Editing a helical minibinder against a Fic family protein

The surface this binder covers on its target, a Fic family protein, is a helical stretch with an exposed tyrosine and several polar side chains, flanked by loop residues that include prolines, serines and a lysine. The binder has 80 residues and faces this surface with its first two helices. The structures here are generated by a model, and the binding effects are computed from them, with nothing measured.

Target sequence: FKIQNSKDGYNQQKQTTEMVEGVSGGVTEQVTEQVGRLLKAVDEQEINSQEIMKQLGLSHRPTFLYDYLQPSIKQGLLEMKYPDSPKSPKQKYRLSDKARKLKIEN

Starting binder: SEEEDLEMLEKIASMVVDLILTIIEGIKEGESEKKIKKKIKKMAKEYISYLNNKLKEVENEDLKKIIRIAIKILKAIVNL

Computed backbone of the complex, before any changes:
Amino acid sequence: FKIQNSKDGYNQQKQTTEMVEGVSGGVTEQVTEQVGRLLKAVDEQEINSQEIMKQLGLSHRPTFLYDYLQPSIKQGLLEMKYPDSPKSPKQKYRLSDKARKLKIEN
Amino acid sequence: SEEEDLEMLEKIASMVVDLILTIIEGIKEGESEKKIKKKIKKMAKEYISYLNNKLKEVENEDLKKIIRIAIKILKAIVNL
Repeated sequence: FKIQNSKDGYNQQKQTTEMVEGVSGGVTEQVTEQVGRLLKAVDEQEINSQEIMKQLGLSHRPTFLYDYLQPSIKQGLLEMKYPDSPKSPKQKYRLSDKARKLKIEN
Repeated sequence: SEEEDLEMLEKIASMVVDLILTIIEGIKEGESEKKIKKKIKKMAKEYISYLNNKLKEVENEDLKKIIRIAIKILKAIVNL
């Protein structure tokens, strides 16, 4: 099933993705459409933010950082290669094991 | 919703953190004051654009006030 904010009928950026009925730990993870797109773009790769932005078709950095990247990391779905240096110019991102489990059960 | 309002506040706080980190990393990398200043002005301009767009979506009046204050501060940074 899906969780939607029905009062924002035109705001697709607030739309959550489908919840999965999988029973790993009994918790269904909800993700926004933006987070879902980011996870799909990263897939099985380890890539930098510029490449992720390119695949998403995004050029506005705050939109990417705060609507896509930050929520993905906060939910434990995306991992930094260098977590102690978040702003590193060499930074890369990959799907976490949690995100991989979510893909399998979806 | 209250959860969406909290997420917006967290994004604003993250903008402040990212500005500070940009300054700190610039200093660590030996960048000139002029170069660091140029970076934070560019970030501030982009944040203003983002926040103005989000202001159209926010319904919470207290949150709108916070966003407007953040925009005012960012405009001051742009004019440094």

On the target, P62, T63, Y66, D67, Q70 and K74 are helical, while H60 and the run from D84 to P89 lie in loops. These are the target residues mentioned below; all other positions are the binder's. Each variant is built from and compared with the working design, meaning the best one so far.

1. The first variant has K to Q at position 11 and D to Y at position 18, both in helix 1, plus K to Y at position 54 in helix 2. Both lysines form salt bridges with target D67, K11 also lies against Y66, and D18 hydrogen-bonds to Y66. The modelled interaction gets much weaker, and no reliable pose emerges. Removing the positive charges around D67 is a plausible cause, though the bulky Y18 could also contribute.

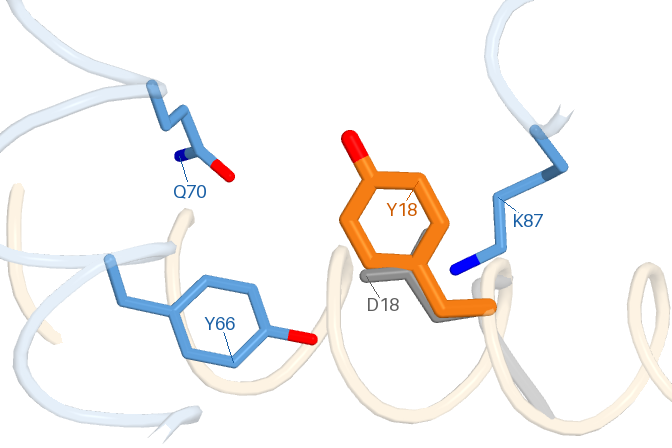
D to Y at position 18 near target Y66, Q70 and K87; close-ups show old side chains in gray, new ones in orange and target residues in blue. Here and below, any dashes link polar atoms that lie close in one sampled model; a bond that most other predictions lack is treated as absent in the text.

2. K to V at position 11 and D to V at position 18 replace a partner of D67 and the hydrogen-bond partner of Y66. This is predicted to destabilize the complex severely, leaving the binder's placement uncertain. Valine can make neither polar interaction, and its branched side chain is less comfortable in a helix.

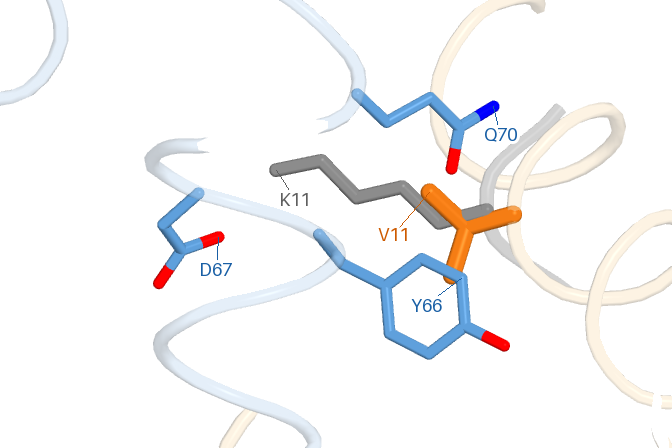
K to V at position 11, with target Y66, D67 and Q70.

3. Helix 2 gets Y to W at position 47 and Y to Q at position 50. Y47 touches P62 and Y66, hydrogen-bonding to the latter; Y50 covers H60, P62 and T63 and hydrogen-bonds to D67. The pair comes out far behind in the prediction, without a dependable pose. Glutamine may cover too little surface, or tryptophan may crowd the site.

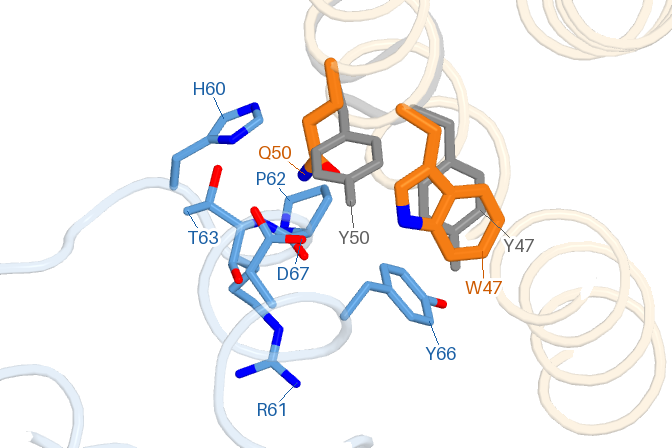
Edits at positions 47 and 50, with target H60, R61, P62, T63, Y66 and D67.

4. Next are M to I at position 15, which rests on Y66, and E to Q at position 29, which has no steady partner. The modelled interaction gets stronger, so this becomes the working design. I15 stays on Y66 and Q29 grazes P89. The binder shifts, bringing E25 onto P89 and Y50 onto Y66 while L21 leaves K87. That reseating may explain the gain, but neither edit can be credited alone.

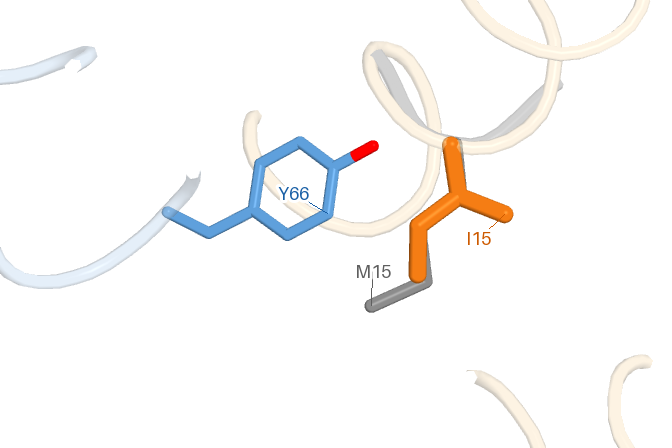
M to I at position 15, beside target Y66.

5. This variant combines Y to V at position 47, Y to F at position 50 and K to D at position 72. The tyrosines hydrogen-bond to Y66 and D67 respectively, and both lie on P62 and Y66; K72, in helix 3, makes no lasting contact. The set is predicted to strengthen binding greatly and is carried forward. F50 covers P62, T63, Y66 and D67, V47 only brushes the target, and S14 now rests against Q70. Both hydrogen bonds are gone, so perhaps a less crowded nonpolar fit matters more here. D72 remains off the interface.

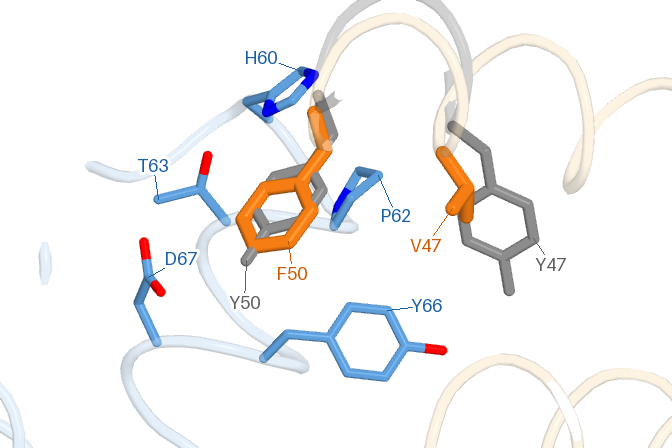
Edits at positions 47 and 50, facing target H60, P62, T63, Y66 and D67.

6. The edits are E to Q at position 10, which has a salt bridge with K74; E to I at position 46, which touches P62; and F to Y at position 50, the ring over P62 and Y66. Together they are computed to be unfavorable. In a different pose, I46 still meets P62 and Y50 hydrogen-bonds to D67, but Q10 has no partner. The lost charge pair is one candidate explanation.

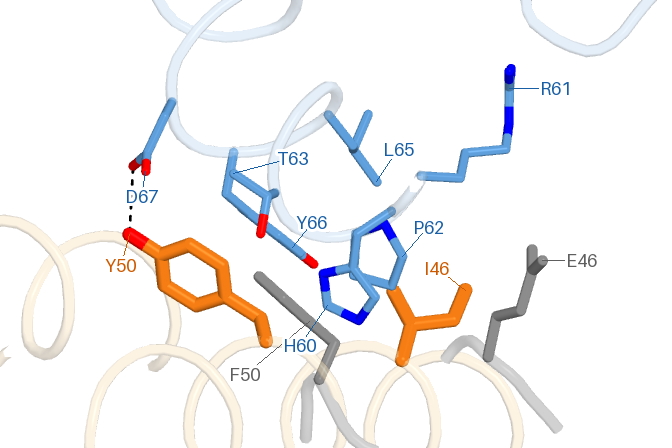
Edits at positions 46 and 50, with target residues including P62, Y66 and D67.

7. K to F at position 28 replaces a hydrogen-bond partner of S85, and M to F at position 43 changes a residue that skims Y66. The variant is predicted to weaken binding sharply. F28 finds no partner and F43 still only skims. As the binder shifts, L21 trades P86 for K87 and E25 loses S88. The loop probably suits a polar tip at position 28 better than a ring.

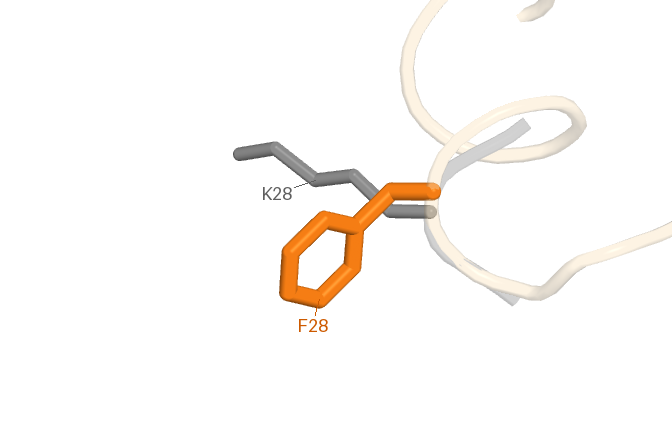
K to F at position 28, with no target residue close enough to draw.

8. Helix 1 takes E to R at position 10, S to T at position 14 and E to D at position 25. E10 pairs with K74, S14 lies on Y66 and Q70, and E25 spans K87, S88 and P89. The prediction puts this variant far behind. R10 and D25 lose touch, T14 merely grazes K74, and the shifted binder gives up loop contacts at D18, L21 and K28. Arginine may be repelled by K74, and aspartate may be too short for the loop.

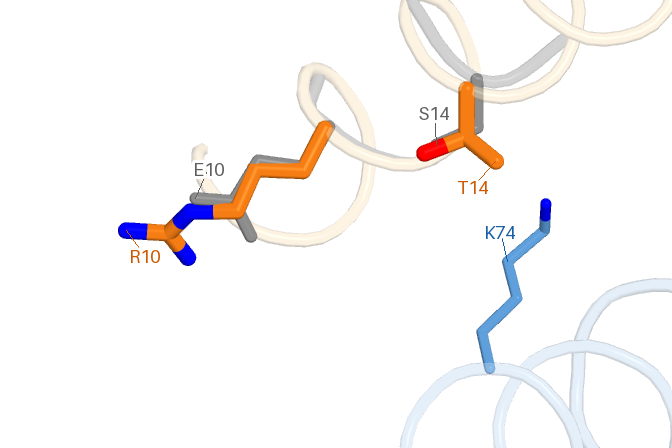
Edits at positions 10 and 14, near target K74.

9. Here E to K at position 25 and K to R at position 28 alter residues facing K87 and S85, while F to A at position 50 removes the ring over P62 and Y66. A large destabilization is predicted, with no trustworthy pose. Alanine likely leaves a gap, and K25 would put like charges together at K87.

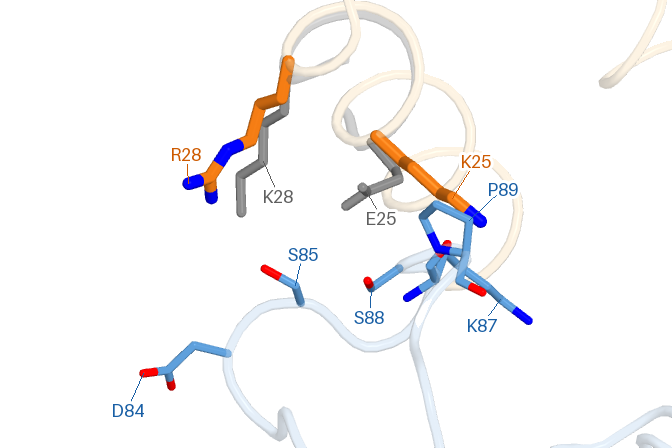
Edits at positions 25 and 28, with target D84, S85, K87, S88 and P89.

10. D to L at position 18 comes with Q to R at position 29 and F to W at position 50. D18 now has a salt bridge with K87 besides its Y66 hydrogen bond, Q29 rests on P89, and F50 covers the helical patch. The combination is computed to be highly unfavorable, and the model cannot settle on a pose. Leucine cannot make D18's polar bonds, and tryptophan may be too large.

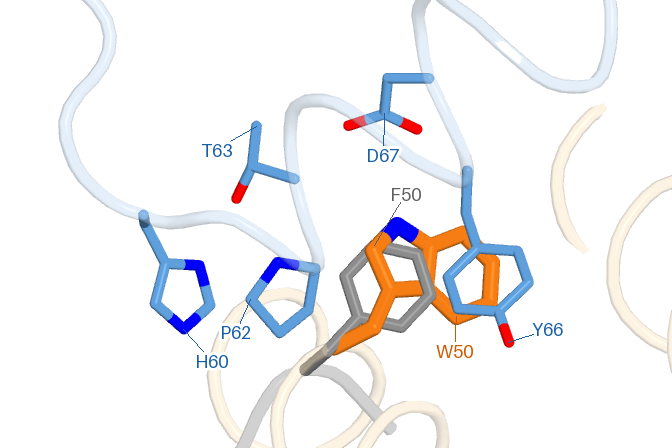
F to W at position 50, with target H60, P62, T63, Y66 and D67.

11. K to N at position 28, Q to F at position 29 and F to Q at position 50 change the partners of S85, P89 and the P62 patch respectively. The modelled interaction gets far weaker, with no convincing placement. As in variant 3, glutamine at 50 accompanies the loss, hinting that the ring matters, although N28 may also fall short of S85.

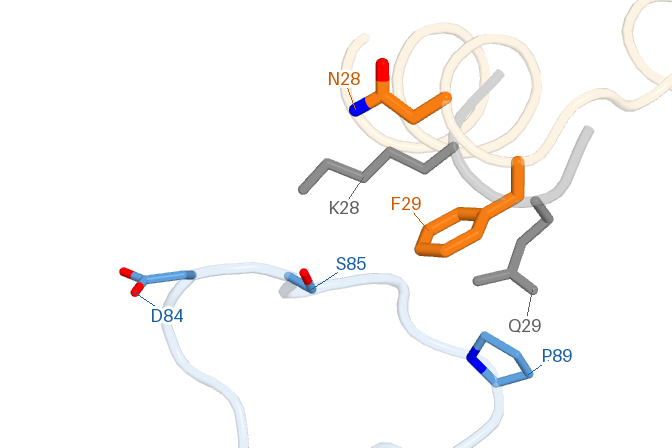
Edits at positions 28 and 29, near target D84, S85 and P89.

12. The edits are S to Q at position 14, M to E at position 43 and K to R at position 45. S14 contacts Y66 and Q70, M43 skims Y66, and K45 has no regular partner. These are predicted to stabilize the complex, giving a new working design. Q14 keeps the same neighbors, E43 brushes K87, R45 stays clear, and a shift costs D18 its salt bridge. The longer Q14 may fill its space better, but the contacts offer no clear explanation.

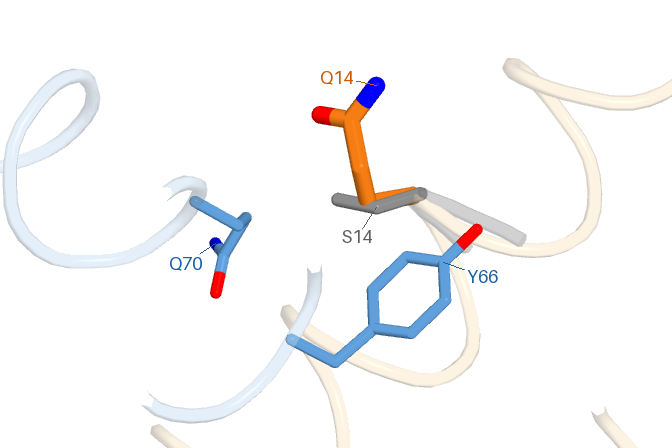
S to Q at position 14, beside target Y66 and Q70.

13. S to D at position 49 changes a hydrogen-bond partner of H60, alongside F to Y at position 50 over the helical patch. Predicted binding is essentially unchanged, and the working design stays. D49 keeps the H60 bond and Y50 adds one to D67, whose benefit may be offset by the cost of taking polar groups out of water.

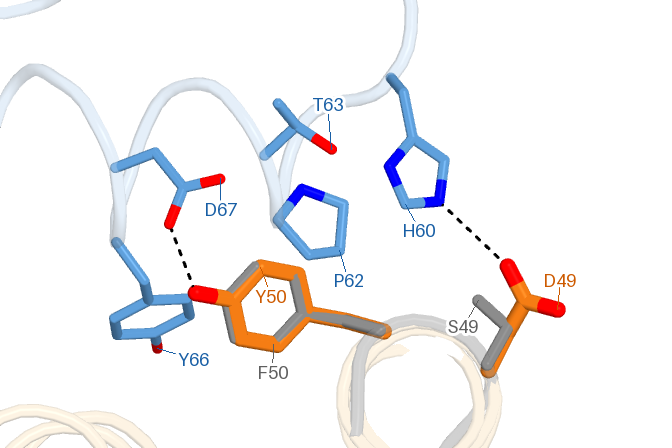
Edits at positions 49 and 50, with target H60, P62, T63, Y66 and D67.

14. E to A at position 33, which has no steady contact, is paired with S to D at position 49, the H60 partner. The variant comes out level in the prediction and is not kept. A33 stays off the target, D49 only grazes H60, and a shift brings Q29 onto P89. The H60 bond seems dispensable or readily compensated.

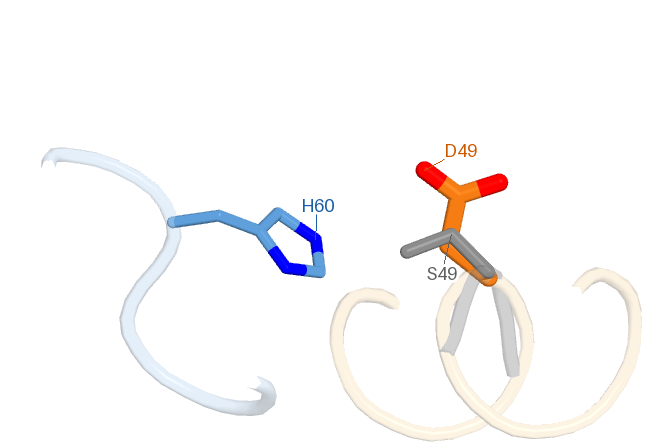
S to D at position 49, next to target H60.

15. L to A at position 21 shortens a side chain lying on P86 and K87, and V to I at position 47 enlarges one that brushes P62 and Y66. The computed effect is neutral, so neither is adopted. A21 barely reaches K87 and I47 remains peripheral. Leucine's loop contacts apparently contribute little, unless the edits cancel.

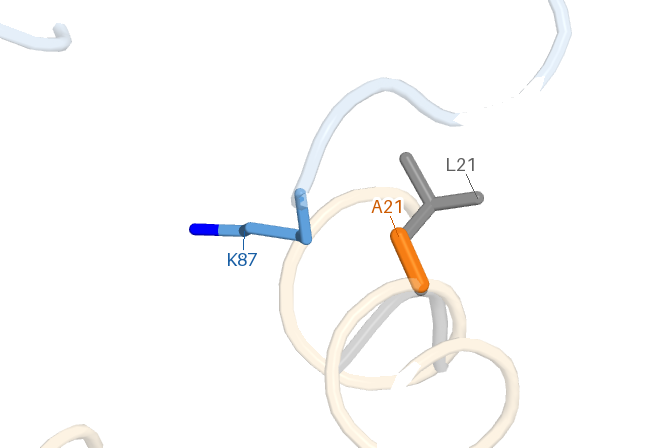
L to A at position 21, near target K87.

16. This variant has L to I at position 21, E to M at position 25 and E to Q at position 46, whose old side chains touch P86 and K87, K87 and S88, and P62 respectively. The modelled interaction weakens greatly. The binder shifts: I21 keeps only K87, M25 grazes S85, Q46 stays on P62, and K28 loses its S85 bond. Since position 21 tolerated alanine, losing the acid near K87 is a likelier cause, though still unproven.

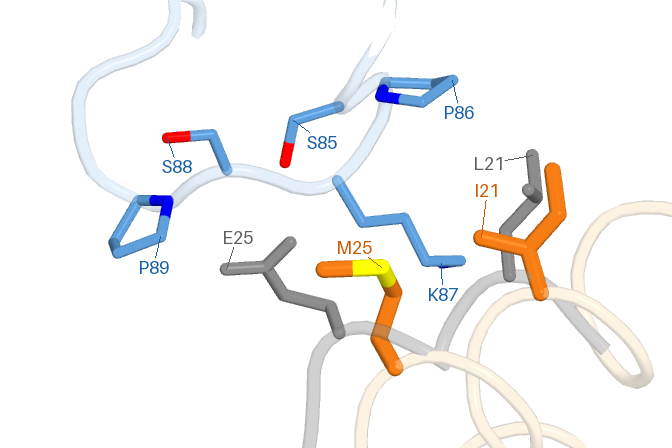
Edits at positions 21 and 25, along target S85 to P89.

17. E to F at position 10, which now only brushes Q70 and K74, joins E to Q at position 46, on P62. The pair comes out behind in the prediction. F10 lies against K74 and Q46 retains P62 in a shifted pose. No lost contact clearly explains this, but both edits remove negative charge facing a surface bearing lysines.

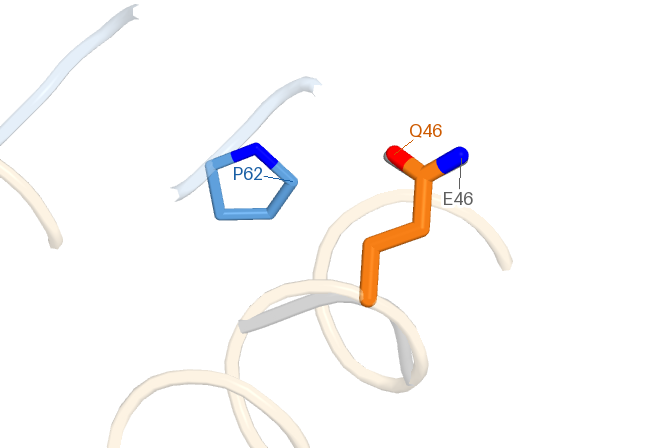
E to Q at position 46, beside target P62.

18. E to L at position 10, E to D at position 25 and F to Y at position 50 alter the residues near K74, on K87 and S88, and over the helical patch. They are predicted to weaken binding substantially. The pose changes, with L10 and D25 out of contact, although Y50 bonds to D67. Tyrosine was tolerated in variant 13, which points toward the helix 1 edits.

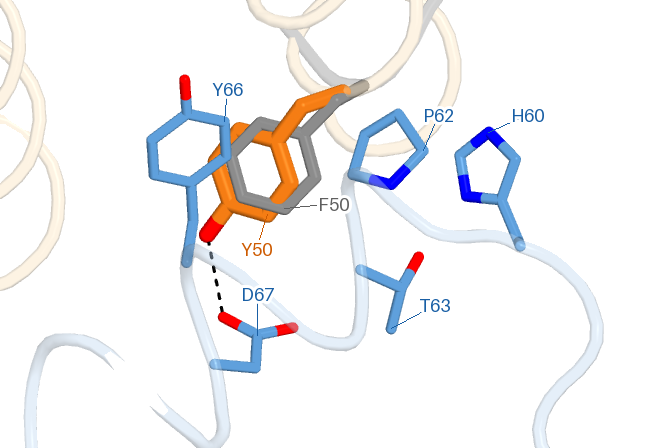
F to Y at position 50, with target H60, P62, T63, Y66 and D67.

19. K to Y at position 11 replaces a D67 salt-bridge partner, E to D at position 25 shortens the residue on K87 and S88, and F to I at position 50 replaces the ring over P62 and Y66. The result is computed to be very unfavorable, with no reliable pose. Lost charge, shorter reach and the missing ring could each contribute.

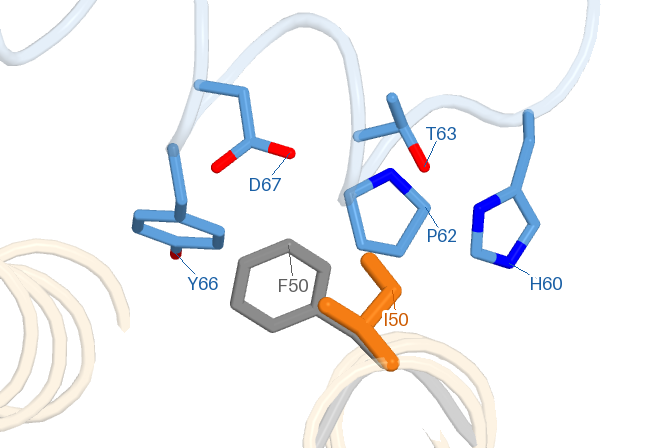
F to I at position 50, with target H60, P62, T63, Y66 and D67.

The best design overall is variant 12, which also carries the edits of variants 4 and 5. Its interface is confidently modelled, and it is predicted to bind far more strongly than the starting binder.

Final binder: SEEEDLEMLEKIAQIVVDLILTIIEGIKQGESEKKIKKKIKKEAREVISFLNNKLKEVENEDLKKIIRIAIDILKAIVNL

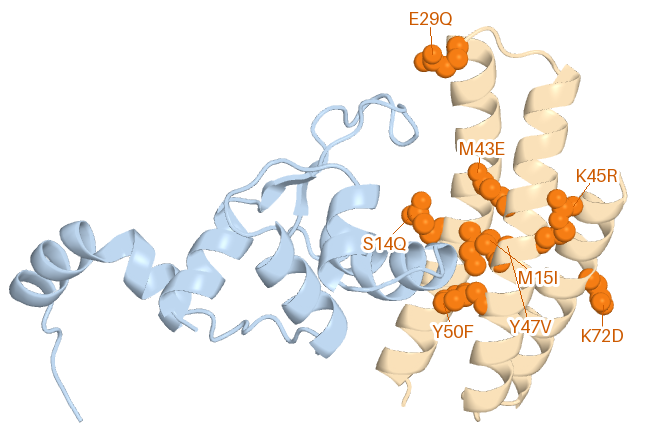
The final complex, with the target pale blue, the binder pale orange and side chains that differ from the start as orange spheres.

Every variant changed several residues, so preferences at single positions are inferences. The predictions favor a binder that surrounds target Y66, with I15 and Q14 against it, D18 hydrogen-bonded to it, and F50 extending over P62 and T63. Tyrosine can be tolerated at 50, whereas alanine, glutamine, isoleucine and tryptophan appear only in variants with no dependable pose. Neighboring position 47 does well with valine or isoleucine.

Around that center, the predictions favor lysines at 11 and 54 for target D67, a full-length glutamate at 25 beside K87, and lysine at 28 to reach S85 and the D84 backbone. Glutamates at 10 and 46 also look worth keeping, while positions 21, 33 and 49 seem more forgiving. They argue against swapping the key charged partners for nonpolar side chains, shortening the residues that reach the loop, or putting positive charge directly opposite K74 and K87.